Antibody variants against a Streptomyces SsgA family regulator

The target is an SsgA family sporulation and cell division regulator from Streptomyces.

Target sequence: MSSVSALIVVRLDATTGQVPLLARFSYDSGAPYEVQAAFFDGPSVLARWHFDRQMLAEGLHRPVGEGDVAFRPRQGSGAGELRVDLRGGCSGPHGQAVLFVEARALAAFLEQTYTVVRAGDEFLDLDKLLEEFLAR

Starting antibody Fv, numbered sequentially along each chain: VH: QVQLQESGPGLVKPSQTLSLTCSFSGFSLSTRDVGVGWIRQPSGKGLEWLAHIFWDDEKWSNPSLKSRLTISKDTSKNQVSLKITSVTAADTAVYFCAHLEVFSGKFDYWGQGTLVTVSS VL: DIQMTQSTSSLSASVGDRVTITCRASQSIYKMLNWYQQKPGKAVKLLIYYTSKLQSGVPSRFSGSGSGTDYTLTISSLQQEDFATYFCQQIYSSRLTFGQGTKLEIK

In silico complex, binder last:
Amino acid sequence: MSSVSALIVVRLDATTGQVPLLARFSYDSGAPYEVQAAFFDGPSVLARWHFDRQMLAEGLHRPVGEGDVAFRPRQGSGAGELRVDLRGGCSGPHGQAVLFVEARALAAFLEQTYTVVRAGDEFLDLDKLLEEFLAR
Amino acid sequence: QVQLQESGPGLVKPSQTLSLTCSFSGFSLSTRDVGVGWIRQPSGKGLEWLAHIFWDDEKWSNPSLKSRLTISKDTSKNQVSLKITSVTAADTAVYFCAHLEVFSGKFDYWGQGTLVTVSS
Amino acid sequence: DIQMTQSTSSLSASVGDRVTITCRASQSIYKMLNWYQQKPGKAVKLLIYYTSKLQSGVPSRFSGSGSGTDYTLTISSLQQEDFATYFCQQIYSSRLTFGQGTKLEIK
Repeated sequence: MSSVSALIVVRLDATTGQVPLLARFSYDSGAPYEVQAAFFDGPSVLARWHFDRQMLAEGLHRPVGEGDVAFRPRQGSGAGELRVDLRGGCSGPHGQAVLFVEARALAAFLEQTYTVVRAGDEFLDLDKLLEEFLAR
Repeated sequence: QVQLQESGPGLVKPSQTLSLTCSFSGFSLSTRDVGVGWIRQPSGKGLEWLAHIFWDDEKWSNPSLKSRLTISKDTSKNQVSLKITSVTAADTAVYFCAHLEVFSGKFDYWGQGTLVTVSS
Repeated sequence: DIQMTQSTSSLSASVGDRVTITCRASQSIYKMLNWYQQKPGKAVKLLIYYTSKLQSGVPSRFSGSGSGTDYTLTISSLQQEDFATYFCQQIYSSRLTFGQGTKLEIK
């Protein structure tokens, strides 16, 4: 049990309305702090992002953000959605994108990732990281 | 220089509506990732979060009070308003407004507070 | 609703002492905790956010630590100006809650 993936429909907030996209969320115990998301428009990959797993989980409950990524629960959605703000590096004059992810589907994916590596049990090789820091 | 100042009625009768205004300077709610929150403190008691409003008009309220609370902003006037309906003696407190860094969840600048007493 | 408990309501210490103030959450809050200082007649001041991150302009004698349900604020060498009431606040849930406060009194 070293990896988990899920296909989740997300909605891109475009000027003409919300556009459905398919996203593949992936988690590997070898990189226990991050979740990969690949966003598709039909067969084409539009973008790949790396999210902090803990921030993604936090975002289901409250606004949280750092750098180019912010998460917050979307108020007023009947089924519950996570709002994802992606900033910088995007094409277009503003360099931003807004996505909505169904909260139940994302929470189910995250729960499976926590069966692979529990919250607080994320092992990066801490001894190796400390060696690199101390060797500086 | 960030400054916030609360203004309110001082004395309100039970069952009436309490209206509070936060006037601020040194920042604007046109700036991304900022908000303003309201926190109260009954005499000799701890702090209770009431509500906050973000730069993009998203609002959050304490669920135990949500049906009685209305928060709104006037960005051009640098003001945020809070209304509390159907007040009782339990609403007697010092009321603070505070600057919020939305995505860090921190209230980093506070007003001095204004006392509101609910008394017949 | 997440209850934040500061079991000590008042604490006495001398200038130069190391002081520890504790805060317990009714459930795990994953280090999503802030500390505030309140002095009579002054605005409330943020000290620490996300358990251990020092707010700009706060002296380095203040530090925070903890995980799960148990959190501490430490003042490594108490100064005269540190006489105040200290509050913890959880930011894990959308319903923000504060501890009741711990009043630090200088002997």

All the structures and binding effects described here are computed predictions, and none has been measured in an experiment.

What happens when VH G105D places an acid in CDR-H3? The mutation is expected to hurt, and the starting design remains the current lead. The glycine only grazes target R62, and although an aspartate might seem a natural partner for that arginine, the variant cannot be placed reliably on the target. Perhaps the loop depends on the small size or backbone freedom of glycine.

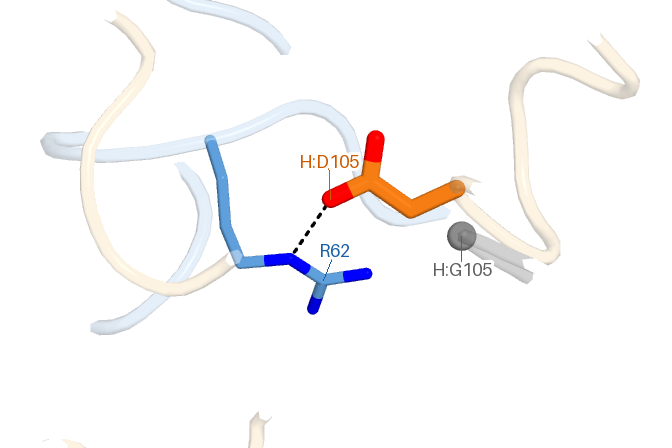
VH G105D near target R62, with the old side chain gray, the new one orange and target residues blue, as in all the close-ups. In every panel, a dashed line is a polar contact in that particular model; the discussion ignores those that don't recur across predictions.

How does VH E58L + VL I91R fare, changing CDR-H2 and CDR-L3 together? It is inferior to the starting design by the score. VH E58 had formed a salt bridge with target R72 and rested against target Q75, while VL I91 lay against target R62 and hydrogen-bonded to it through the backbone. No dependable pose emerges for the variant. Removing an acid beside one arginine and adding a positive charge beside another could both be costly, but their effects cannot be separated.

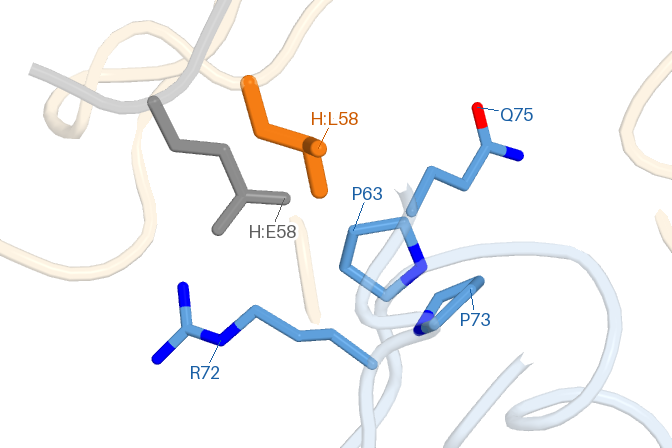
VH E58L with target P63, R72, P73 and Q75.

What about VL M32Y, in CDR-L1? This mutation is expected to help, and the variant becomes the current lead. Methionine sat against target E58 and R62. Tyrosine keeps the contact with R62 and adds a hydrogen bond to target E58, which suggests that a ring with a polar tip suits this charged patch. Other contacts shift too: VH W55 comes against target R72, while VH E58 loses its salt bridge to that arginine.

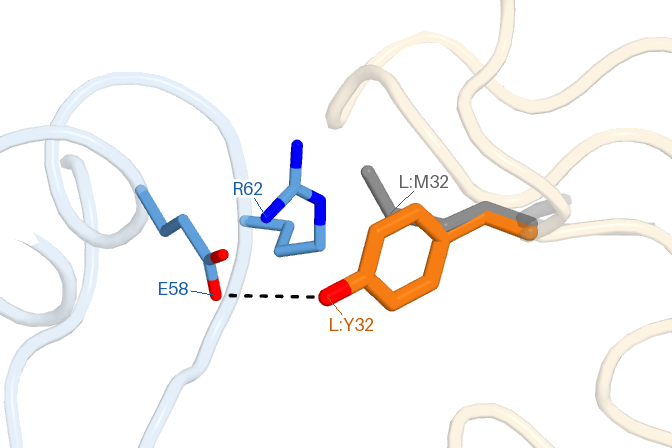
VL M32Y with target E58 and R62, the old binder laid onto the new pose.

Does one extra methylene matter, as in VH D56E in CDR-H2? By the score, this variant is far inferior to the current lead. The aspartate forms salt bridges with target R72 and R83, despite lying near the like charge of target D85. With glutamate, no convincing complex is found. Since the charge is unchanged, the likely problem is reach, with the longer side chain carrying its carboxylate out of position.

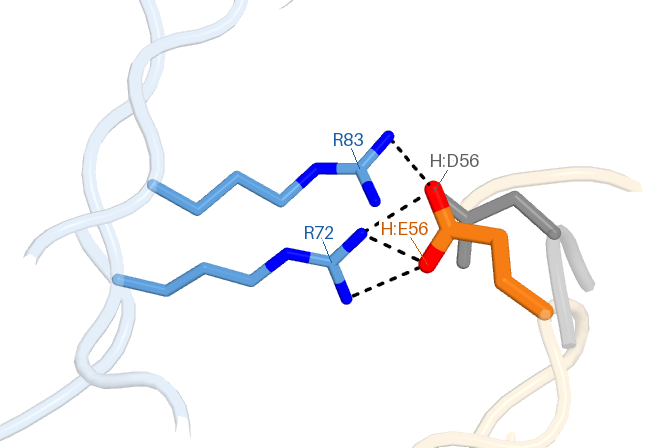
VH D56E with target R72 and R83.

What does VH F54K do in the same loop? It is expected to hurt badly. Phenylalanine lies against target R72, and an aromatic face is a good partner for an arginine side chain. Lysine removes that face and brings a positive charge to the same spot, which may be why the variant has no reliable binding pose.

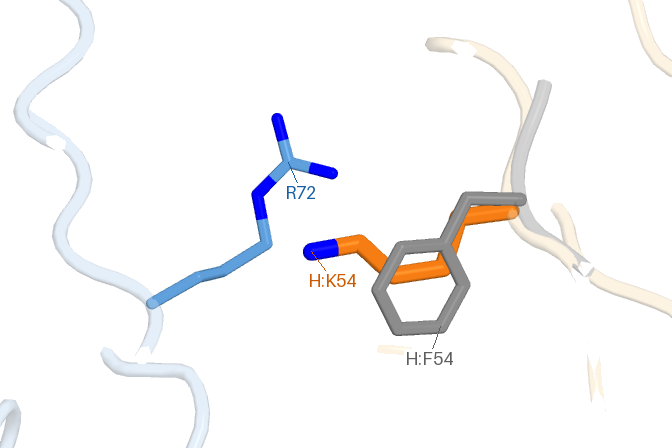
VH F54K with target R72, the variant laid onto the earlier design's pose.

And if VH S61Y puts a large ring farther along CDR-H2? The score is essentially unchanged, so the current lead stays. Serine and tyrosine each make a backbone hydrogen bond to target Q75. A contact made through the main chain can survive a very different side chain, which probably explains the tolerance.

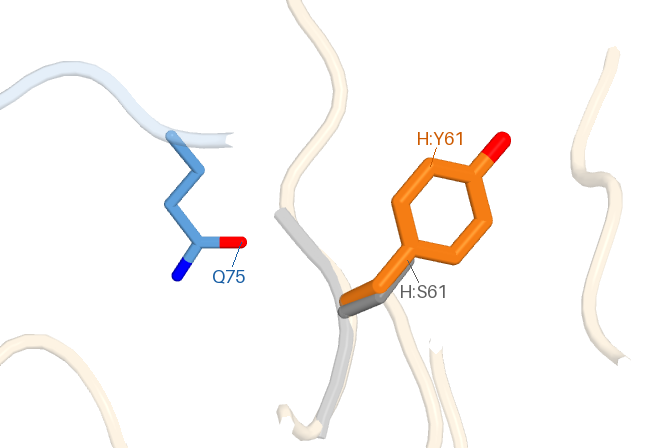
VH S61Y with target Q75.

What comes of reversing a charge in CDR-H1 with VH R32D? It is expected to make little difference and is not kept. The arginine rested against target R87 despite their like charges, whereas aspartate finds no lasting contact. Relief from repulsion may be offset by the loss of packing. There are trades elsewhere too, as VL S94 gains a hydrogen bond to the backbone of target H61 and VH E58 loses a salt bridge with target R83.

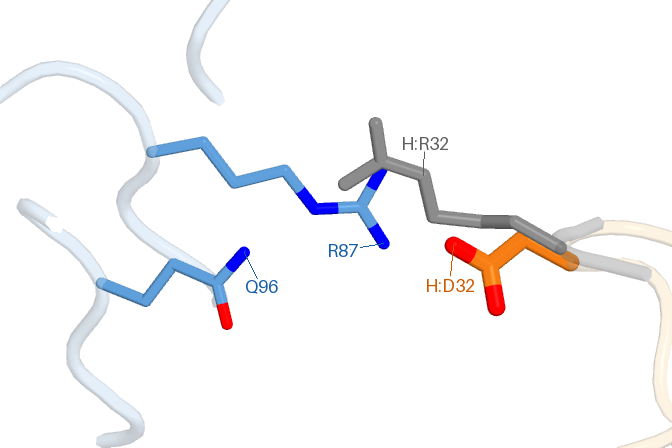
VH R32D with target R87 and Q96.

Where does VH S61Y + VL I91V land? It comes out about level with the current lead, and neither mutation is carried forward. VH Y61 again keeps the backbone hydrogen bond to target Q75. VL I91 only brushes target R62 in the current lead, and valine makes a backbone hydrogen bond to it. Meanwhile VH W60 loses its hydrogen bond to the backbone of target P73, so gain and loss may cancel.

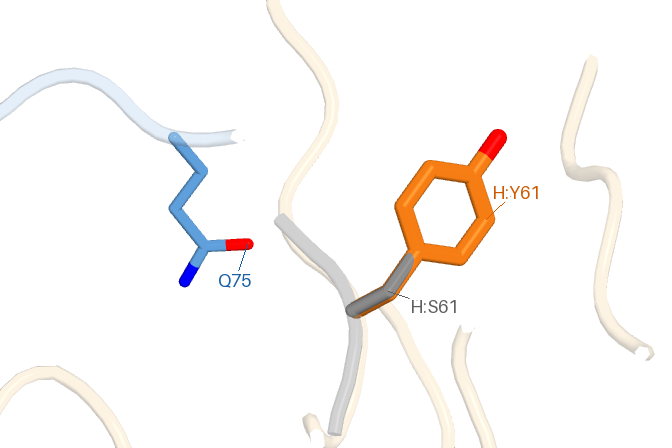
VH S61Y, from the paired variant, with target Q75.

How does CDR-H2 respond to VH W60R? The variant is far inferior by the score. Tryptophan lay against target P63, P73 and Q75 and hydrogen-bonded to the P73 backbone, and with arginine the antibody's placement becomes uncertain. Lost packing may contribute, but the new charge is a strong suspect, since this stretch of the target already carries R72 and R74.

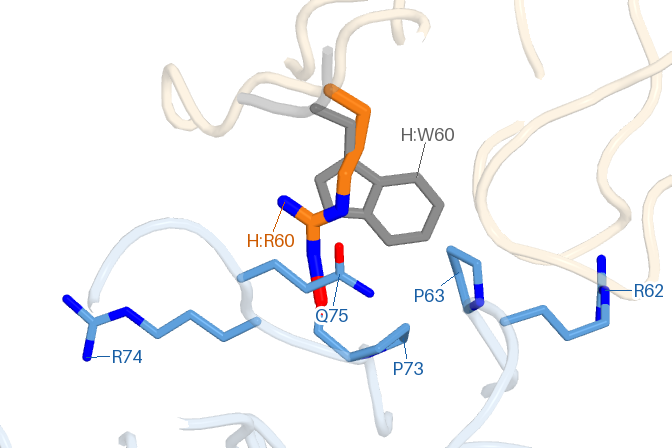
VH W60R with target R62, P63, P73, R74 and Q75.

What would you predict for VL Y30N, in CDR-L1? It is superior by the score and joins VL M32Y in the current lead. Neither tyrosine nor asparagine makes a consistent contact with the target. The one new contact is on the other chain, where VH K66 settles against target Q75, so the contacts do not really explain the gain.

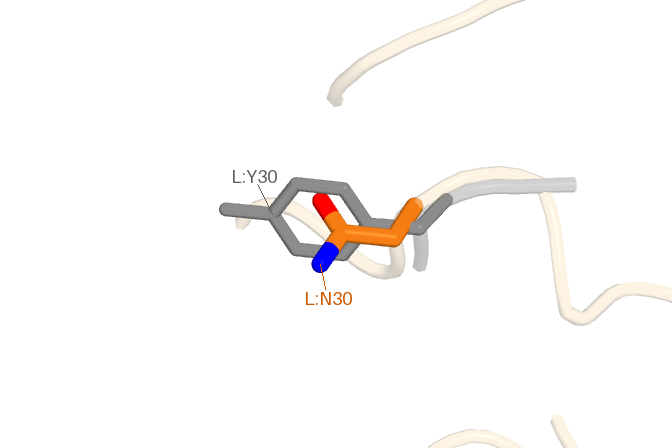
VL Y30N, with no target residue close enough to be drawn.

How does VH D56E behave on this new background? Once again it is expected to hurt severely. The aspartate still bridges target R72 and R83 in the current lead, and glutamate again leaves the complex without a trustworthy arrangement. The repeat supports the inference that side-chain length matters here.

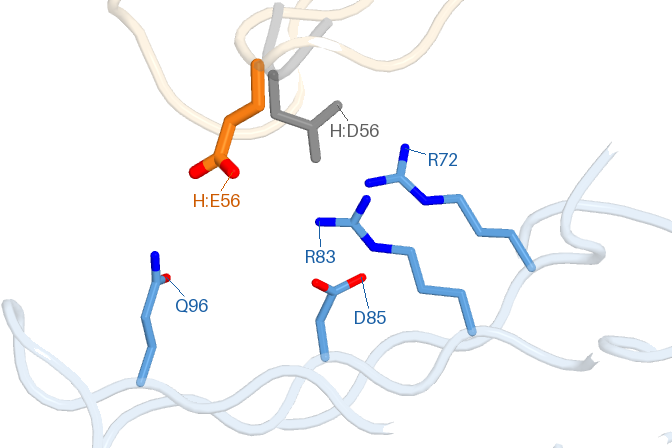
VH D56E with target R72, R83, D85 and Q96.

What follows from VH F103A, in CDR-H3? The result is far inferior to the current lead by the score. The phenylalanine ring spreads across target P63, V64, G65, A70 and R72, a largely nonpolar patch on an otherwise highly charged surface. Alanine is too small to cover it, and the variant has no well-defined pose. The ring probably serves as a hydrophobic anchor.

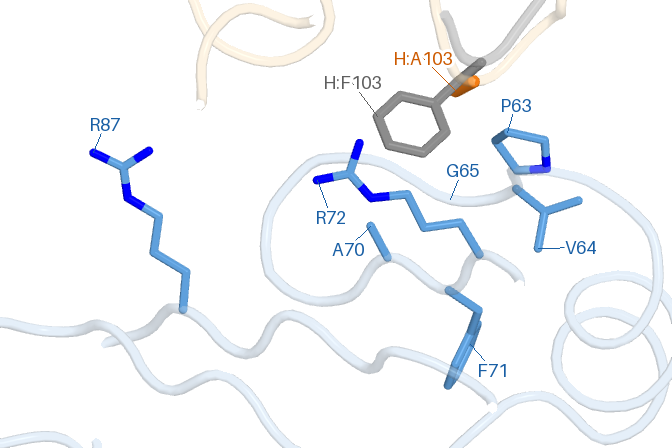
VH F103A with target P63, V64, G65, A70, F71, R72 and R87.

What if two aromatic residues change at once, in VH F54L + VL Y32F? Together they are expected to hurt. Leucine still touches target R72, though without an aromatic face. VL F32 stays against target E58 and R62 but lacks the hydroxyl for the hydrogen bond to E58. In addition, VH E58 trades its salt bridge with target R74 for one with R72, and VH S61 and K66 let go of target Q75. Either mutation, or both, could be responsible.

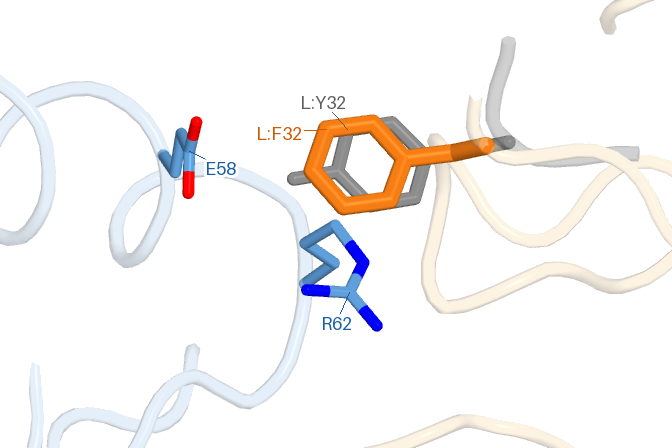
VL Y32F with target E58 and R62.

How does a shorter acid combine with a new ring in VH E58D + VH G105Y? By the score, the pair is far inferior. Glutamate formed salt bridges with target R74 and R83, while aspartate pairs with target R72 instead. Tyrosine lies against target P63, where glycine had only skimmed target R62. Alongside these changes, VH W55 leaves target R72, and VH S61 and K66 leave target Q75. The new packing apparently fails to make up for a disturbed CDR-H2, though neither mutation can be blamed alone.

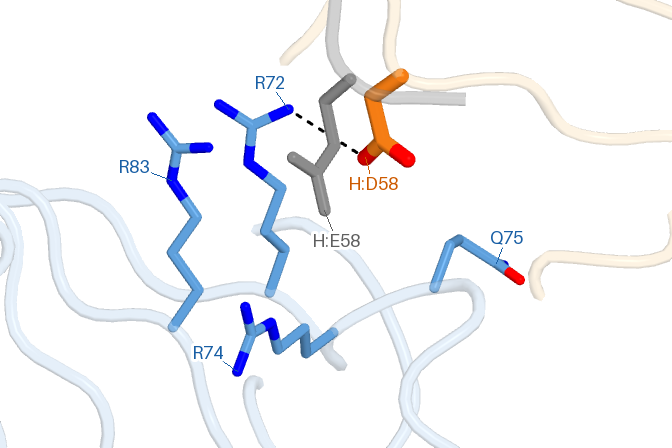
VH E58D with target R72, R74, Q75 and R83.

What happens when VH D56G removes a side chain altogether? This is expected to hurt greatly, and no credible pose results. Glycine would avoid repulsion from target D85, but it cannot form the salt bridges to target R72 and R83. Taken with the glutamate variants, this suggests that the position needs both a negative charge and the short reach of aspartate.

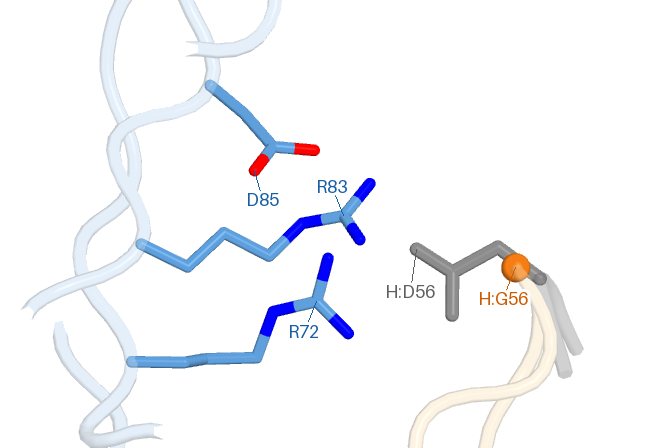
VH D56G with target R72, R83 and D85, the variant laid onto the earlier design's pose.

What about VH R32Y + VH W60D, spanning CDR-H1 and CDR-H2? The pair is expected to help, and both mutations enter the current lead. Tyrosine lies against target R87 without the repulsion that arginine brought. Aspartate gives up the tryptophan's packing against target P73 and Q75 and only just reaches Q75, but its charge may suit the arginine-rich surroundings. Elsewhere, VL Y92 gains a hydrogen bond to target H61, and VH D33 loses its salt bridge with target R87. Neither mutation is tested alone, so the credit belongs to the pair.

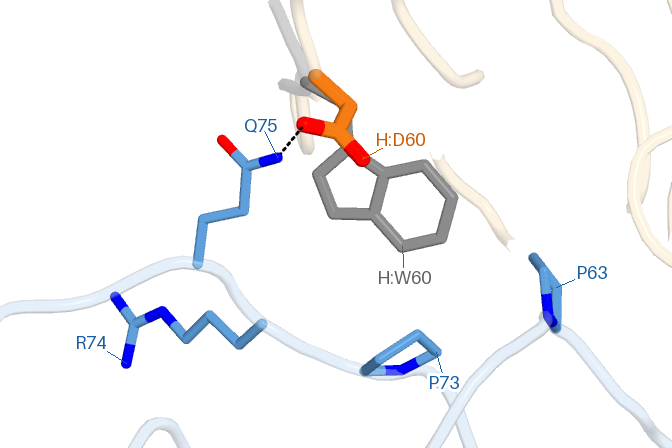
VH W60D with target P63, P73, R74 and Q75.

What does a larger ring do in VH F54W? The variant is inferior by the score, and phenylalanine stays. Tryptophan keeps the contact with target R72 and also reaches target P63, so the contacts alone do not account for the result. Its bulk may be awkward to accommodate, and touching more of the target need not improve predicted binding.

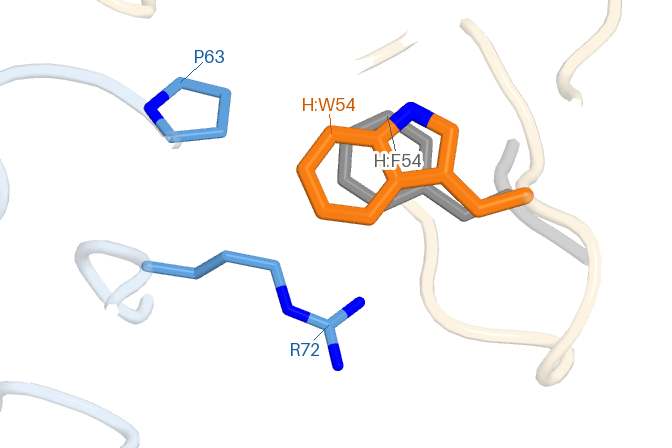
VH F54W with target P63 and R72.

The best design overall therefore carries VH R32Y + VH W60D + VL Y30N + VL M32Y. It is far superior to the start by the score, although its interface is predicted with only moderate confidence.

Final design: VH: QVQLQESGPGLVKPSQTLSLTCSFSGFSLSTYDVGVGWIRQPSGKGLEWLAHIFWDDEKDSNPSLKSRLTISKDTSKNQVSLKITSVTAADTAVYFCAHLEVFSGKFDYWGQGTLVTVSS VL: DIQMTQSTSSLSASVGDRVTITCRASQSINKYLNWYQQKPGKAVKLLIYYTSKLQSGVPSRFSGSGSGTDYTLTISSLQQEDFATYFCQQIYSSRLTFGQGTKLEIK

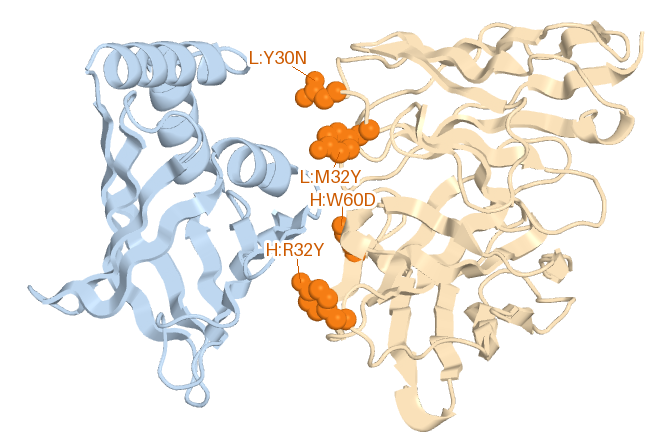
The whole final complex, with the target pale blue, the binder pale orange and the side chains that differ from the start as orange spheres.

What, then, does this target want from a binder? The predictions favor well-placed acids and aromatic rings against its many arginines. In CDR-H2, that means aspartate at VH 56 for target R72 and R83, glutamate at VH 58 for target R83, and VH F54 and W55 against target R72. VH F103 supplies a large nonpolar ring for the patch around target P63, V64 and A70. Tyrosine is favored at VL 32, beside target E58 and R62, while VL I91, Y92 and S94 hydrogen-bond to target R62 or H61. VH Y32 and D60 are favored as a pair, and VL N30 for reasons that remain unclear.

The predictions argue against adding positive charge at VH 54 or 60, lengthening or removing the acid at VH 56, enlarging the ring at VH 54 and removing the ring at VH 103. Glycine is the safer choice at VH 105, whereas VH 61, whose contact in the variants tried runs through the backbone, accepts either serine or tyrosine.